The target is a sigma-70 family RNA polymerase sigma factor from Alteromonadaceae.

Target sequence: MDELSDELLMKRYANGDFAAFETLYKRNKGGVYRYLLRQLKQQNLAEELFQEVWSAVIDSASNYQQSAKFTTWLYRIARNKVIDQHRHLKVVSTVMADHDQVEIEDSSQDAQDRNDPPNSTSVQNDTPQQAHERAIQAEAITHCLEKLPKHQLDSFLLREESGLSLNDIAQILDVGLEAAKSRLKTAYKNLRSCLNQRDIRLKP

Starting nanobody, numbered sequentially along the chain like the target: QVQLQESGGGLVQPGGSLRLSCAASGDVYTILKMGWYRQSPGKQRELVATITNLGKTNHVYSVKGRFTISRENAKNAWYLQMNSLKPEDTGVYYCHALSLSTFNSWGQGTQVTVSS

Predicted structure:
Amino acid sequence: MDELSDELLMKRYANGDFAAFETLYKRNKGGVYRYLLRQLKQQNLAEELFQEVWSAVIDSASNYQQSAKFTTWLYRIARNKVIDQHRHLKVVSTVMADHDQVEIEDSSQDAQDRNDPPNSTSVQNDTPQQAHERAIQAEAITHCLEKLPKHQLDSFLLREESGLSLNDIAQILDVGLEAAKSRLKTAYKNLRSCLNQRDIRLKP
Amino acid sequence: QVQLQESGGGLVQPGGSLRLSCAASGDVYTILKMGWYRQSPGKQRELVATITNLGKTNHVYSVKGRFTISRENAKNAWYLQMNSLKPEDTGVYYCHALSLSTFNSWGQGTQVTVSS
């Protein structure tokens, strides 16, 4: 049933077809995970919210309206979780500052970037030089994404990870279409400028 | 992988009570939804009750008010308390878990027989 739309798969799942959920999850898991990881920058936190997103999908399945695109609905759930998490982190940071606590940085020695697809075999063919160059590119992309303002990063990640139209992205962001276009255009411009300064050539 | 083991079935008189238990092992942290299904002779397996990882419960109409699903996170277990049992509740009861690791996991089933 890999040819069924996500909307039909949700209907089938809601009616007791458990295999439909597996297909739906496999189609969308990578994009959702990368969206969360890039927004939260901590693997353990991204994994927690990833499970919460899918728990919310399961919990809300009986309320899903087939007239709405599934991916629009899914990324709205994911984005709301990210917003709630950022709000929580702000509250915790404020309380710790009031107690004159040293910020406990996420220990970078344990923080692991799991953006990569599951260990592609093409990486195994790299020479030491090619592996080094790929690591430099990945670090540069991560660095430049982290420099984007949150609204630009959000727009970029929704476009790149969800595959949704600009109209659908605007709905998720609760802005007009022209505002979504402008945010996205500026995000690509800033990312390209940052990467060019680091002498990284992007291949679209 | 998620592995499930039921217990608590048996023979009971009409009006009586039973408590079914399901213990989960393996990748239990990936479980999103837990449930109980039953299969009467000559019929299809049917949903009885579910509880999600977020605590939302659902019971089918025929058991509402008589059966209660609950969970105990510390033991990775969920339960079906069955009160006011009727002969039509007779069947094999299966626990089920929906998880991100193995998706659909089923127990082997436990027999519940309600007869005078």

All structures and effects described here come from a structural model and, although plausible, have not been verified by measurement.

The first mutant carries T30F, L98K and F103M, and its predicted affinity decreases sharply. In the parent, here the starting nanobody, CDR3 residue L98 lies against target Y13, F21 and I58, F103 rests on target E22, Y25 and K26, and CDR1 residue T30 only grazes target Q51. The mutant cannot be placed reliably on the target. A lysine among hydrophobic side chains is a likely liability, since burying a charge is costly, but the other changes may contribute.

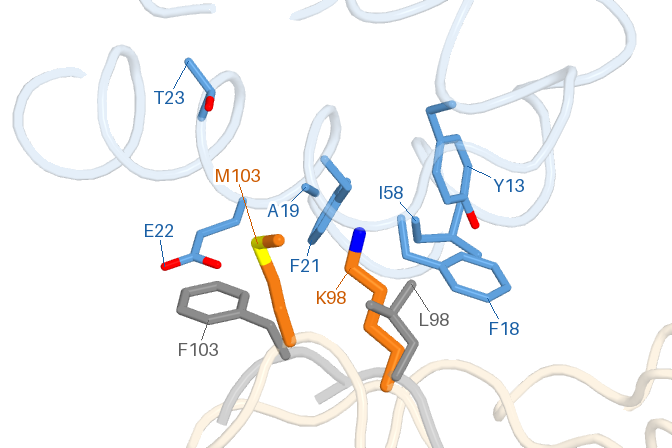
L98K and F103M, laid onto the parent's pose near target Y13, F21, E22 and I58, with old side chains in gray, new ones in orange and target residues in blue. These views use one predicted model apiece and draw its polar contacts as dashes; the description keeps to bonds found in a majority of the models.

With L32M, F103V and N104L, computed binding goes down steeply, and no dependable binding mode emerges. The parent's L32, in CDR1, sits against target F21, W54, S55 and I58, while its N104, in CDR3, skims target F18. Valine may be too short to cover the surface beneath binder F103, although its effect cannot be separated from the rest.

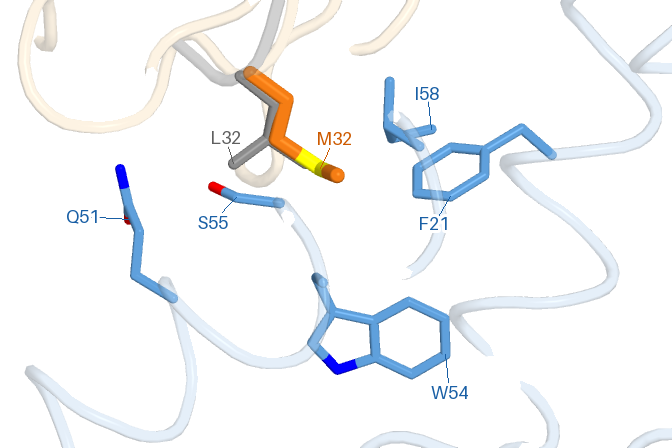
L32M, laid onto the parent's pose beside target F21, W54, S55 and I58.

The combination of T52E, L54F and L100Q comes out far behind in the prediction, with its position on the target unresolved. In the parent's CDR2, T52 hydrogen-bonds to target D59 and L54 touches target S55 and D59; in CDR3, L100 nestles against target F21, Y25 and F50. Glutamate would bring a negative charge up to an aspartate, and glutamine would put a polar amide among aromatic rings. Either could be damaging.

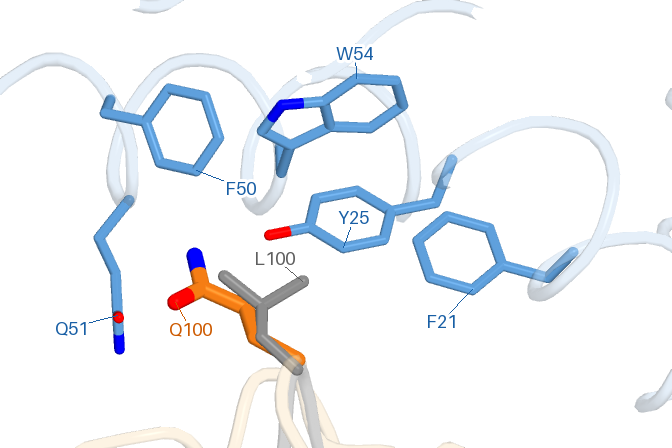
L100Q, laid onto the parent's pose among target F21, Y25, F50 and W54.

A mutant with L54R, S101R and F103L outperforms the parent in silico. Binder R54 keeps the leucine's contacts with target S55 and D59 and adds a salt bridge to D59, which may outweigh the nearby positive charge of target K81. Position 101 in CDR3 makes no lasting contact as serine or arginine, and L103 retains target E22 and Y25 but loses K26. Elsewhere, binder L100 gains target W54, while L32 leaves target F21. All three changes pass into the new parent.

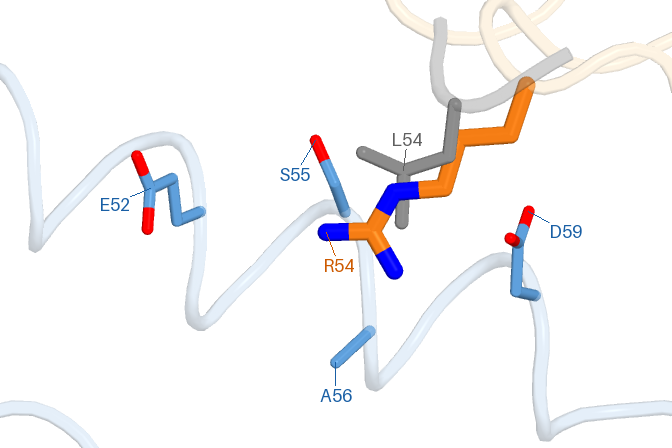
L54R, shown with target E52, S55, A56 and D59.

Predicted affinity decreases when L32M, N53R and N104S are introduced. Binder M32 holds on to target I58 but exchanges Q51 and W54 for S55. Position 53 in CDR2 stays marginal, brushing target Q51 instead of S55. Binder S104 hydrogen-bonds to target E22, giving up the asparagine's packing and backbone hydrogen bond with target F18. Binder H96 picks up F18, but L100 loses target F50. Reduced contact with the aromatic W54 and F50 may explain the decline, and the parent is retained.

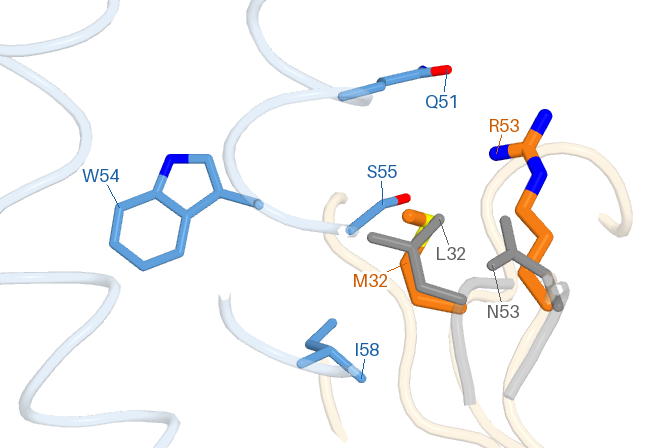
L32M and N53R, shown with target Q51, W54, S55 and I58.

Y29W, L32M and N104S together are predicted to bind much worse, and the model finds no convincing complex. The parent's Y29, in CDR1, only brushes target Q51, whereas L32 lies on target Q51, W54 and I58 and N104 engages target F18. The changes at 32 and 104 are shared with the previous mutant, but the contacts do not reveal why this set fares so poorly.

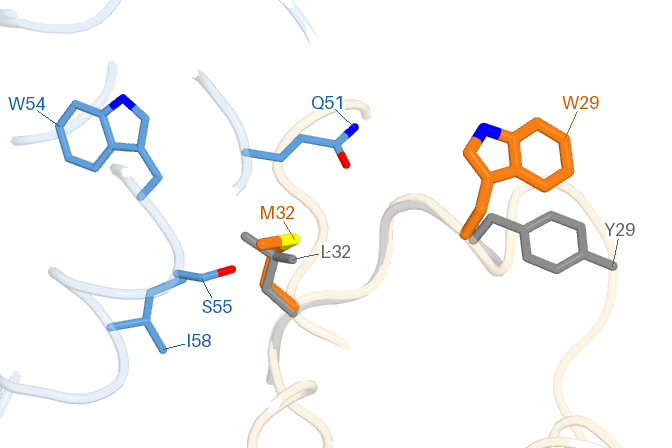
L32M and Y29W, shown with target Q51, W54, S55 and I58.

The mutant bearing Y29W, N53R and L103Y underperforms heavily in silico and has no reliable placement. In the parent, Y29 and N53 make only glancing contact with target Q51 and S55, respectively, and L103 lies on target E22 and Y25. Each replacement adds bulk, though no particular clash can be identified.

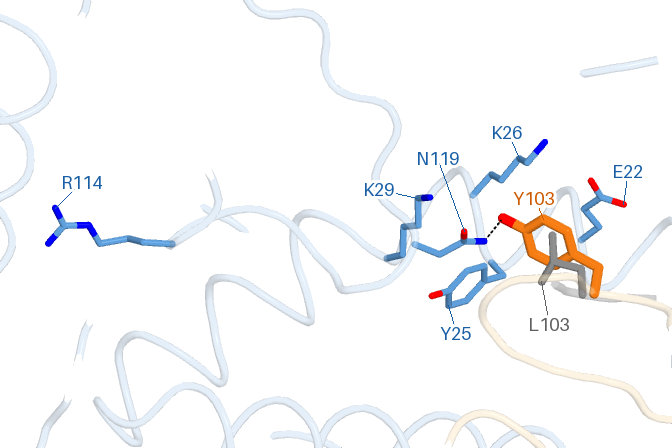
L103Y, shown with target E22, Y25, K26 and K29.

For Y29W, T30G and L103Y, computed binding goes up. Binder W29 now rests on target E47 and Q51, while G30 remains as peripheral as the threonine. Binder Y103 covers target E22, Y25 and K26 and hydrogen-bonds to target K29, a sensible use of a ring with a polar tip. Binder T52 loses its packing against target D59. Because the preceding mutant had the same aromatic changes, their value apparently depends on context: glycine may give CDR1 room to adjust, or leaving N53 in place may matter. This mutant becomes the parent.

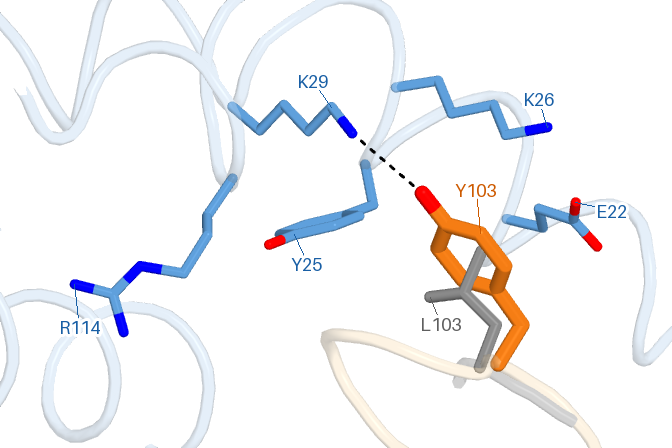
L103Y, shown with target E22, Y25, K26, K29 and R114.

The single change Y103E causes a large decrease in predicted affinity. The glutamate touches only target E22, losing the tyrosine's contacts with target Y25 and K26 and its hydrogen bond to target K29. The disturbance spreads, as binder W29, L98 and L100 lose target Q51, Y13 and F21, respectively. Despite the target lysines nearby, this site appears to need hydrophobic surface, and a carboxylate may also be repelled by E22.

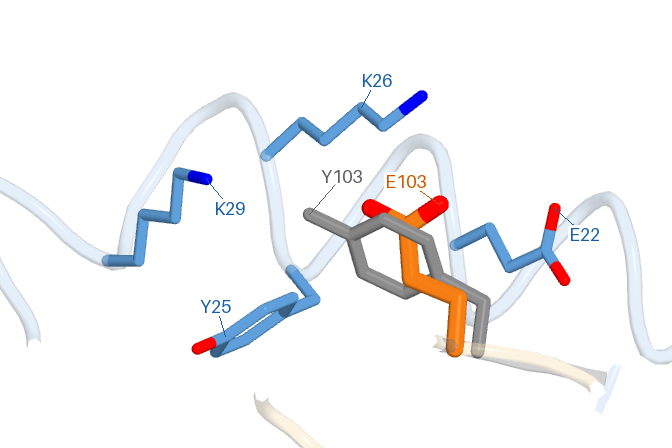
Y103E, shown with target E22, Y25, K26 and K29.

N104S alone comes out ahead in the prediction. In this parent the asparagine scarcely reaches target F18 and E22, whereas the serine settles against F18, although binder L100 loses a backbone hydrogen bond to target Y25. The smaller side chain may let CDR3 sit closer to the phenyl ring. Serine is carried forward, and its presence in earlier unsuccessful mutants shows how a combination can conceal a useful change.

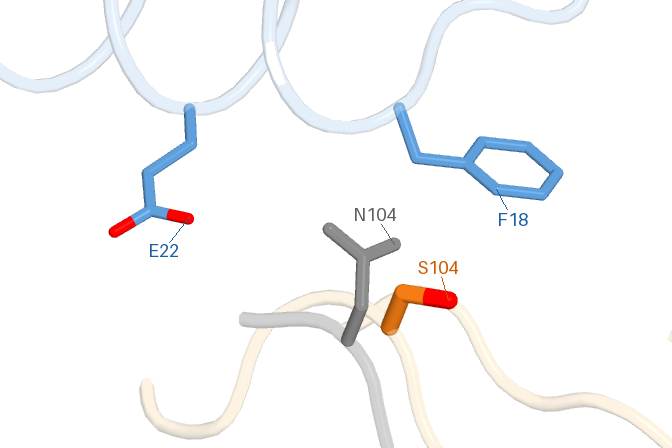
N104S, shown with target F18 and E22.

Combining L32Y, L98Y and L100I sends computed binding far down and leaves the complex undefined. In the parent, L32 contacts target W54 and I58, and L98 contacts target Y13 and F21. Binder L100 is set among target F21, Y25, F50, Q51 and W54, with a backbone hydrogen bond to target N119. The tyrosines may be too large for these sites, and isoleucine, which branches nearer the backbone, may have the wrong shape.

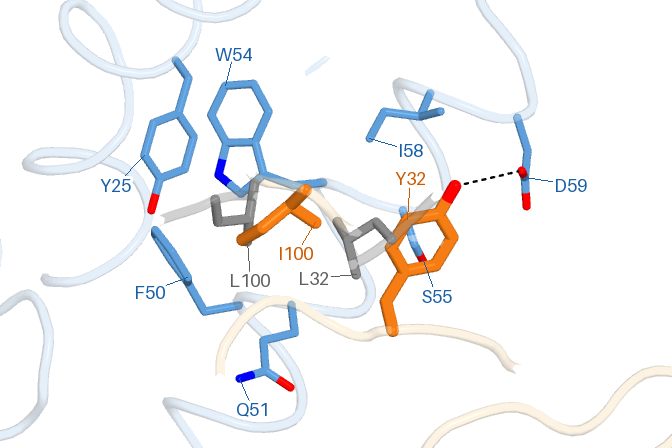
L100I and L32Y, shown with target Y25, F50, W54 and I58.

On its own, L100H is predicted to bind far worse, and no trustworthy binding mode remains. This isolates the importance of the leucine enclosed by target F21, Y25, F50, Q51 and W54. Histidine is flat and polar, so it probably fits this largely aromatic pocket poorly and may have nitrogens buried without hydrogen-bonding partners.

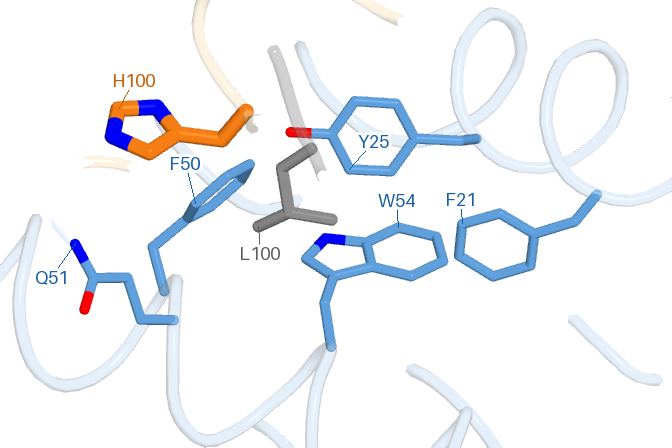
L100H, shown with target F21, Y25, F50, Q51 and W54.

The changes R54K, K56R and L100Y leave the mutant far behind the parent in the prediction. The nanobody moves to another surface, where Y100 lies on target L145, F156, L157, E160 and E161 and hydrogen-bonds to E161. In CDR2, the salt bridge from R54 to target D59 and the hydrogen bond from K56 to that residue's backbone both disappear. Binder K54 instead sits near the like charge of target K189, and R56 grazes target N196. Tyrosine may be too big for the original pocket, and the new contacts evidently do not compensate.

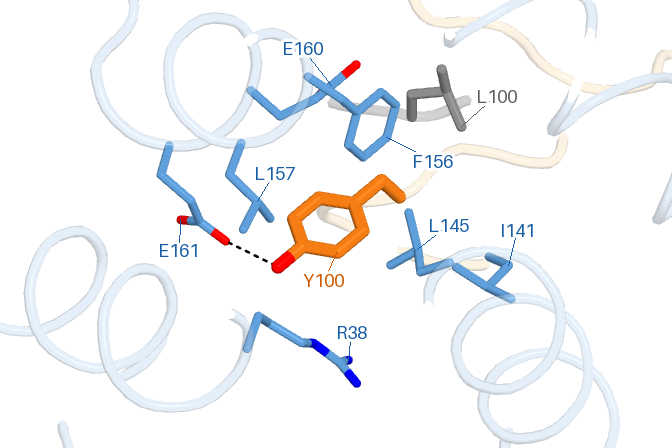
L100Y, with the parent laid onto the new pose near target L145, F156, L157, E160 and E161.

A mutant containing L32Q, K33L and L100I underperforms by a wide margin in silico and cannot be positioned with confidence. The parent's L32 and its CDR1 neighbor K33 both lean on target I58, and L32 also meets target W54. Glutamine would make this hydrophobic contact more polar, while isoleucine again alters the shape presented to the pocket around binder position 100. The individual effects remain unresolved.

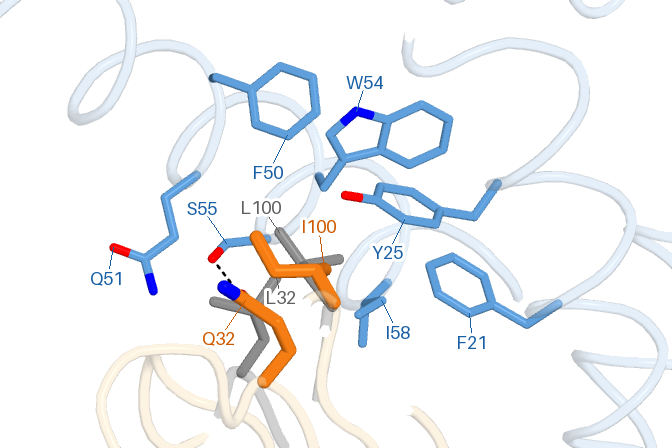
L100I and L32Q, shown with target F21, Y25, F50, W54 and I58.

Restoring earlier residues through W29Y, R54L and Y103L decreases predicted affinity greatly. Binder W29 lies on target Q51 and P118, but Y29 merely skims Q51. Binder L54 has no stable contact, forfeiting the arginine's packing on target S55 and salt bridge to target D59, and L103 falls short of target K26. Binder K33 gains a hydrogen bond to target Y13, while S104 loses target F18. The larger side chains thus seem valuable collectively.

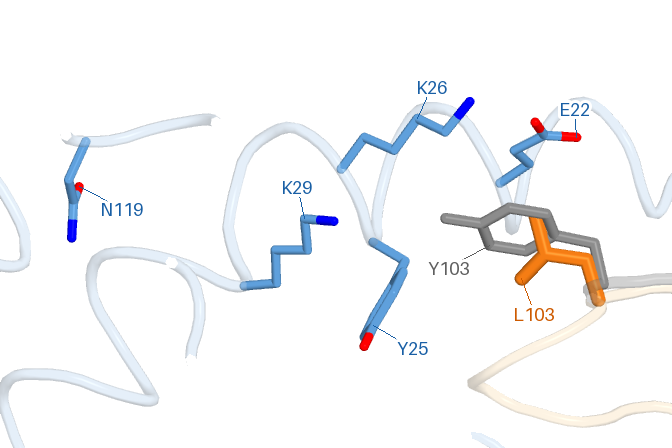
Y103L, shown with target E22, Y25, K26 and K29.

Computed binding also goes down sharply with L32I, R54I and Y103K, for which the model settles on no credible arrangement. Isoleucine at 54 cannot form the parent's salt bridge to target D59, and at 32 it may fit differently against target W54 and I58. Lysine at 103 removes the ring covering target Y25 and could be repelled by target K26.

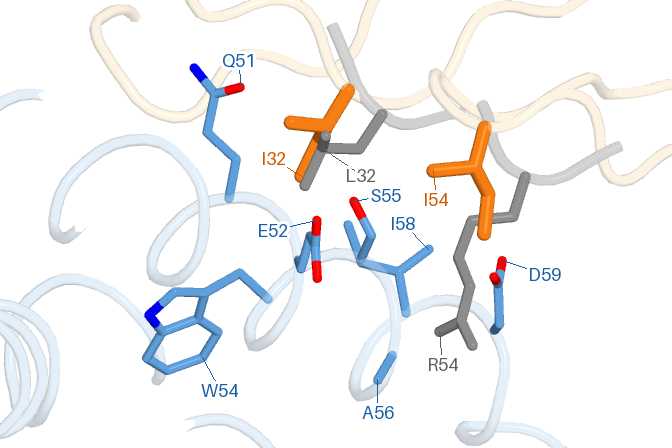
L32I and R54I, shown with target W54, S55, I58 and D59.

The mutant with L32M, K33E and N53R is predicted to bind better and replaces the parent. Binder M32 keeps target W54 and I58 and extends to Q51 and S55. Binder E33 trades the lysine's contact with target I58 for a hydrogen bond to target Y13. Binder R53 hydrogen-bonds to target S55, as the asparagine did, while R54 loses its salt bridge to target D59. M32 and R53 fared worse together in an earlier mutant, so E33 or the intervening changes at 29, 30 and 103 may be what allows them to work here.

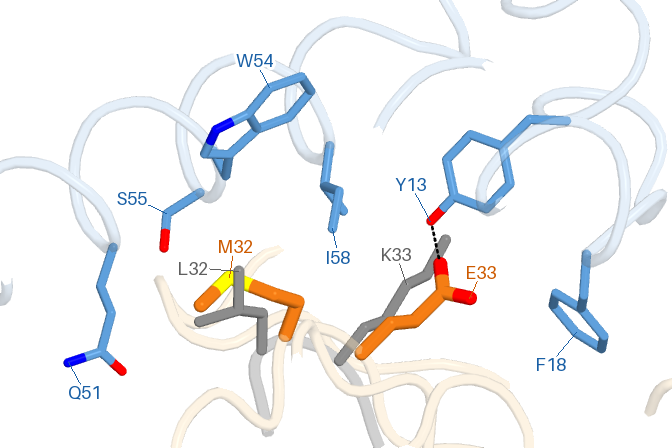
L32M and K33E, shown with target Y13, Q51, W54, S55 and I58.

This mutant is the best design overall, with a confidently modelled interface and predicted binding far better than that of the starting nanobody.

Final sequence: QVQLQESGGGLVQPGGSLRLSCAASGDVWGIMEMGWYRQSPGKQRELVATITRRGKTNHVYSVKGRFTISRENAKNAWYLQMNSLKPEDTGVYYCHALSLRTYSSWGQGTQVTVSS

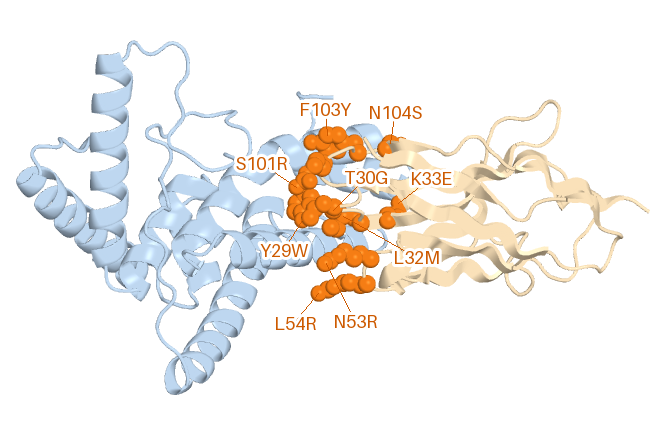
The final complex, with the target in pale blue, the binder in pale orange and side chains that differ from the start as orange spheres.

The predictions favor a binder that covers the target's helical, largely aromatic patch with closely fitting hydrophobic side chains. Leucine at binder position 100 fills the pocket of target F21, Y25, F50, Q51 and W54; histidine alone is highly unfavorable there, and every other replacement accompanies a large predicted loss. Leucine at 98 lies on target Y13, F18 and F21, and methionine or leucine at 32 covers target W54 and I58. Tyrosine at 103 suits target E22, Y25 and K26, tryptophan at 29 reaches target F50 and Q51, and a small serine at 104 joins binder Y37 and H96 against target F18.

Around this patch, the model favors polar partners: binder E33 for target Y13, R53 for target S55, and T52, R54 and K56 around target D59, with K56 also hydrogen-bonding to target S62. The salt bridge from R54 appears dispensable. The predictions argue against glutamate at 103 and polar or differently shaped residues at 100. Less directly, since these occur only in combinations, they also disfavor charge or extra bulk at 98, an acid at 52, and tyrosine, glutamine or isoleucine at 32.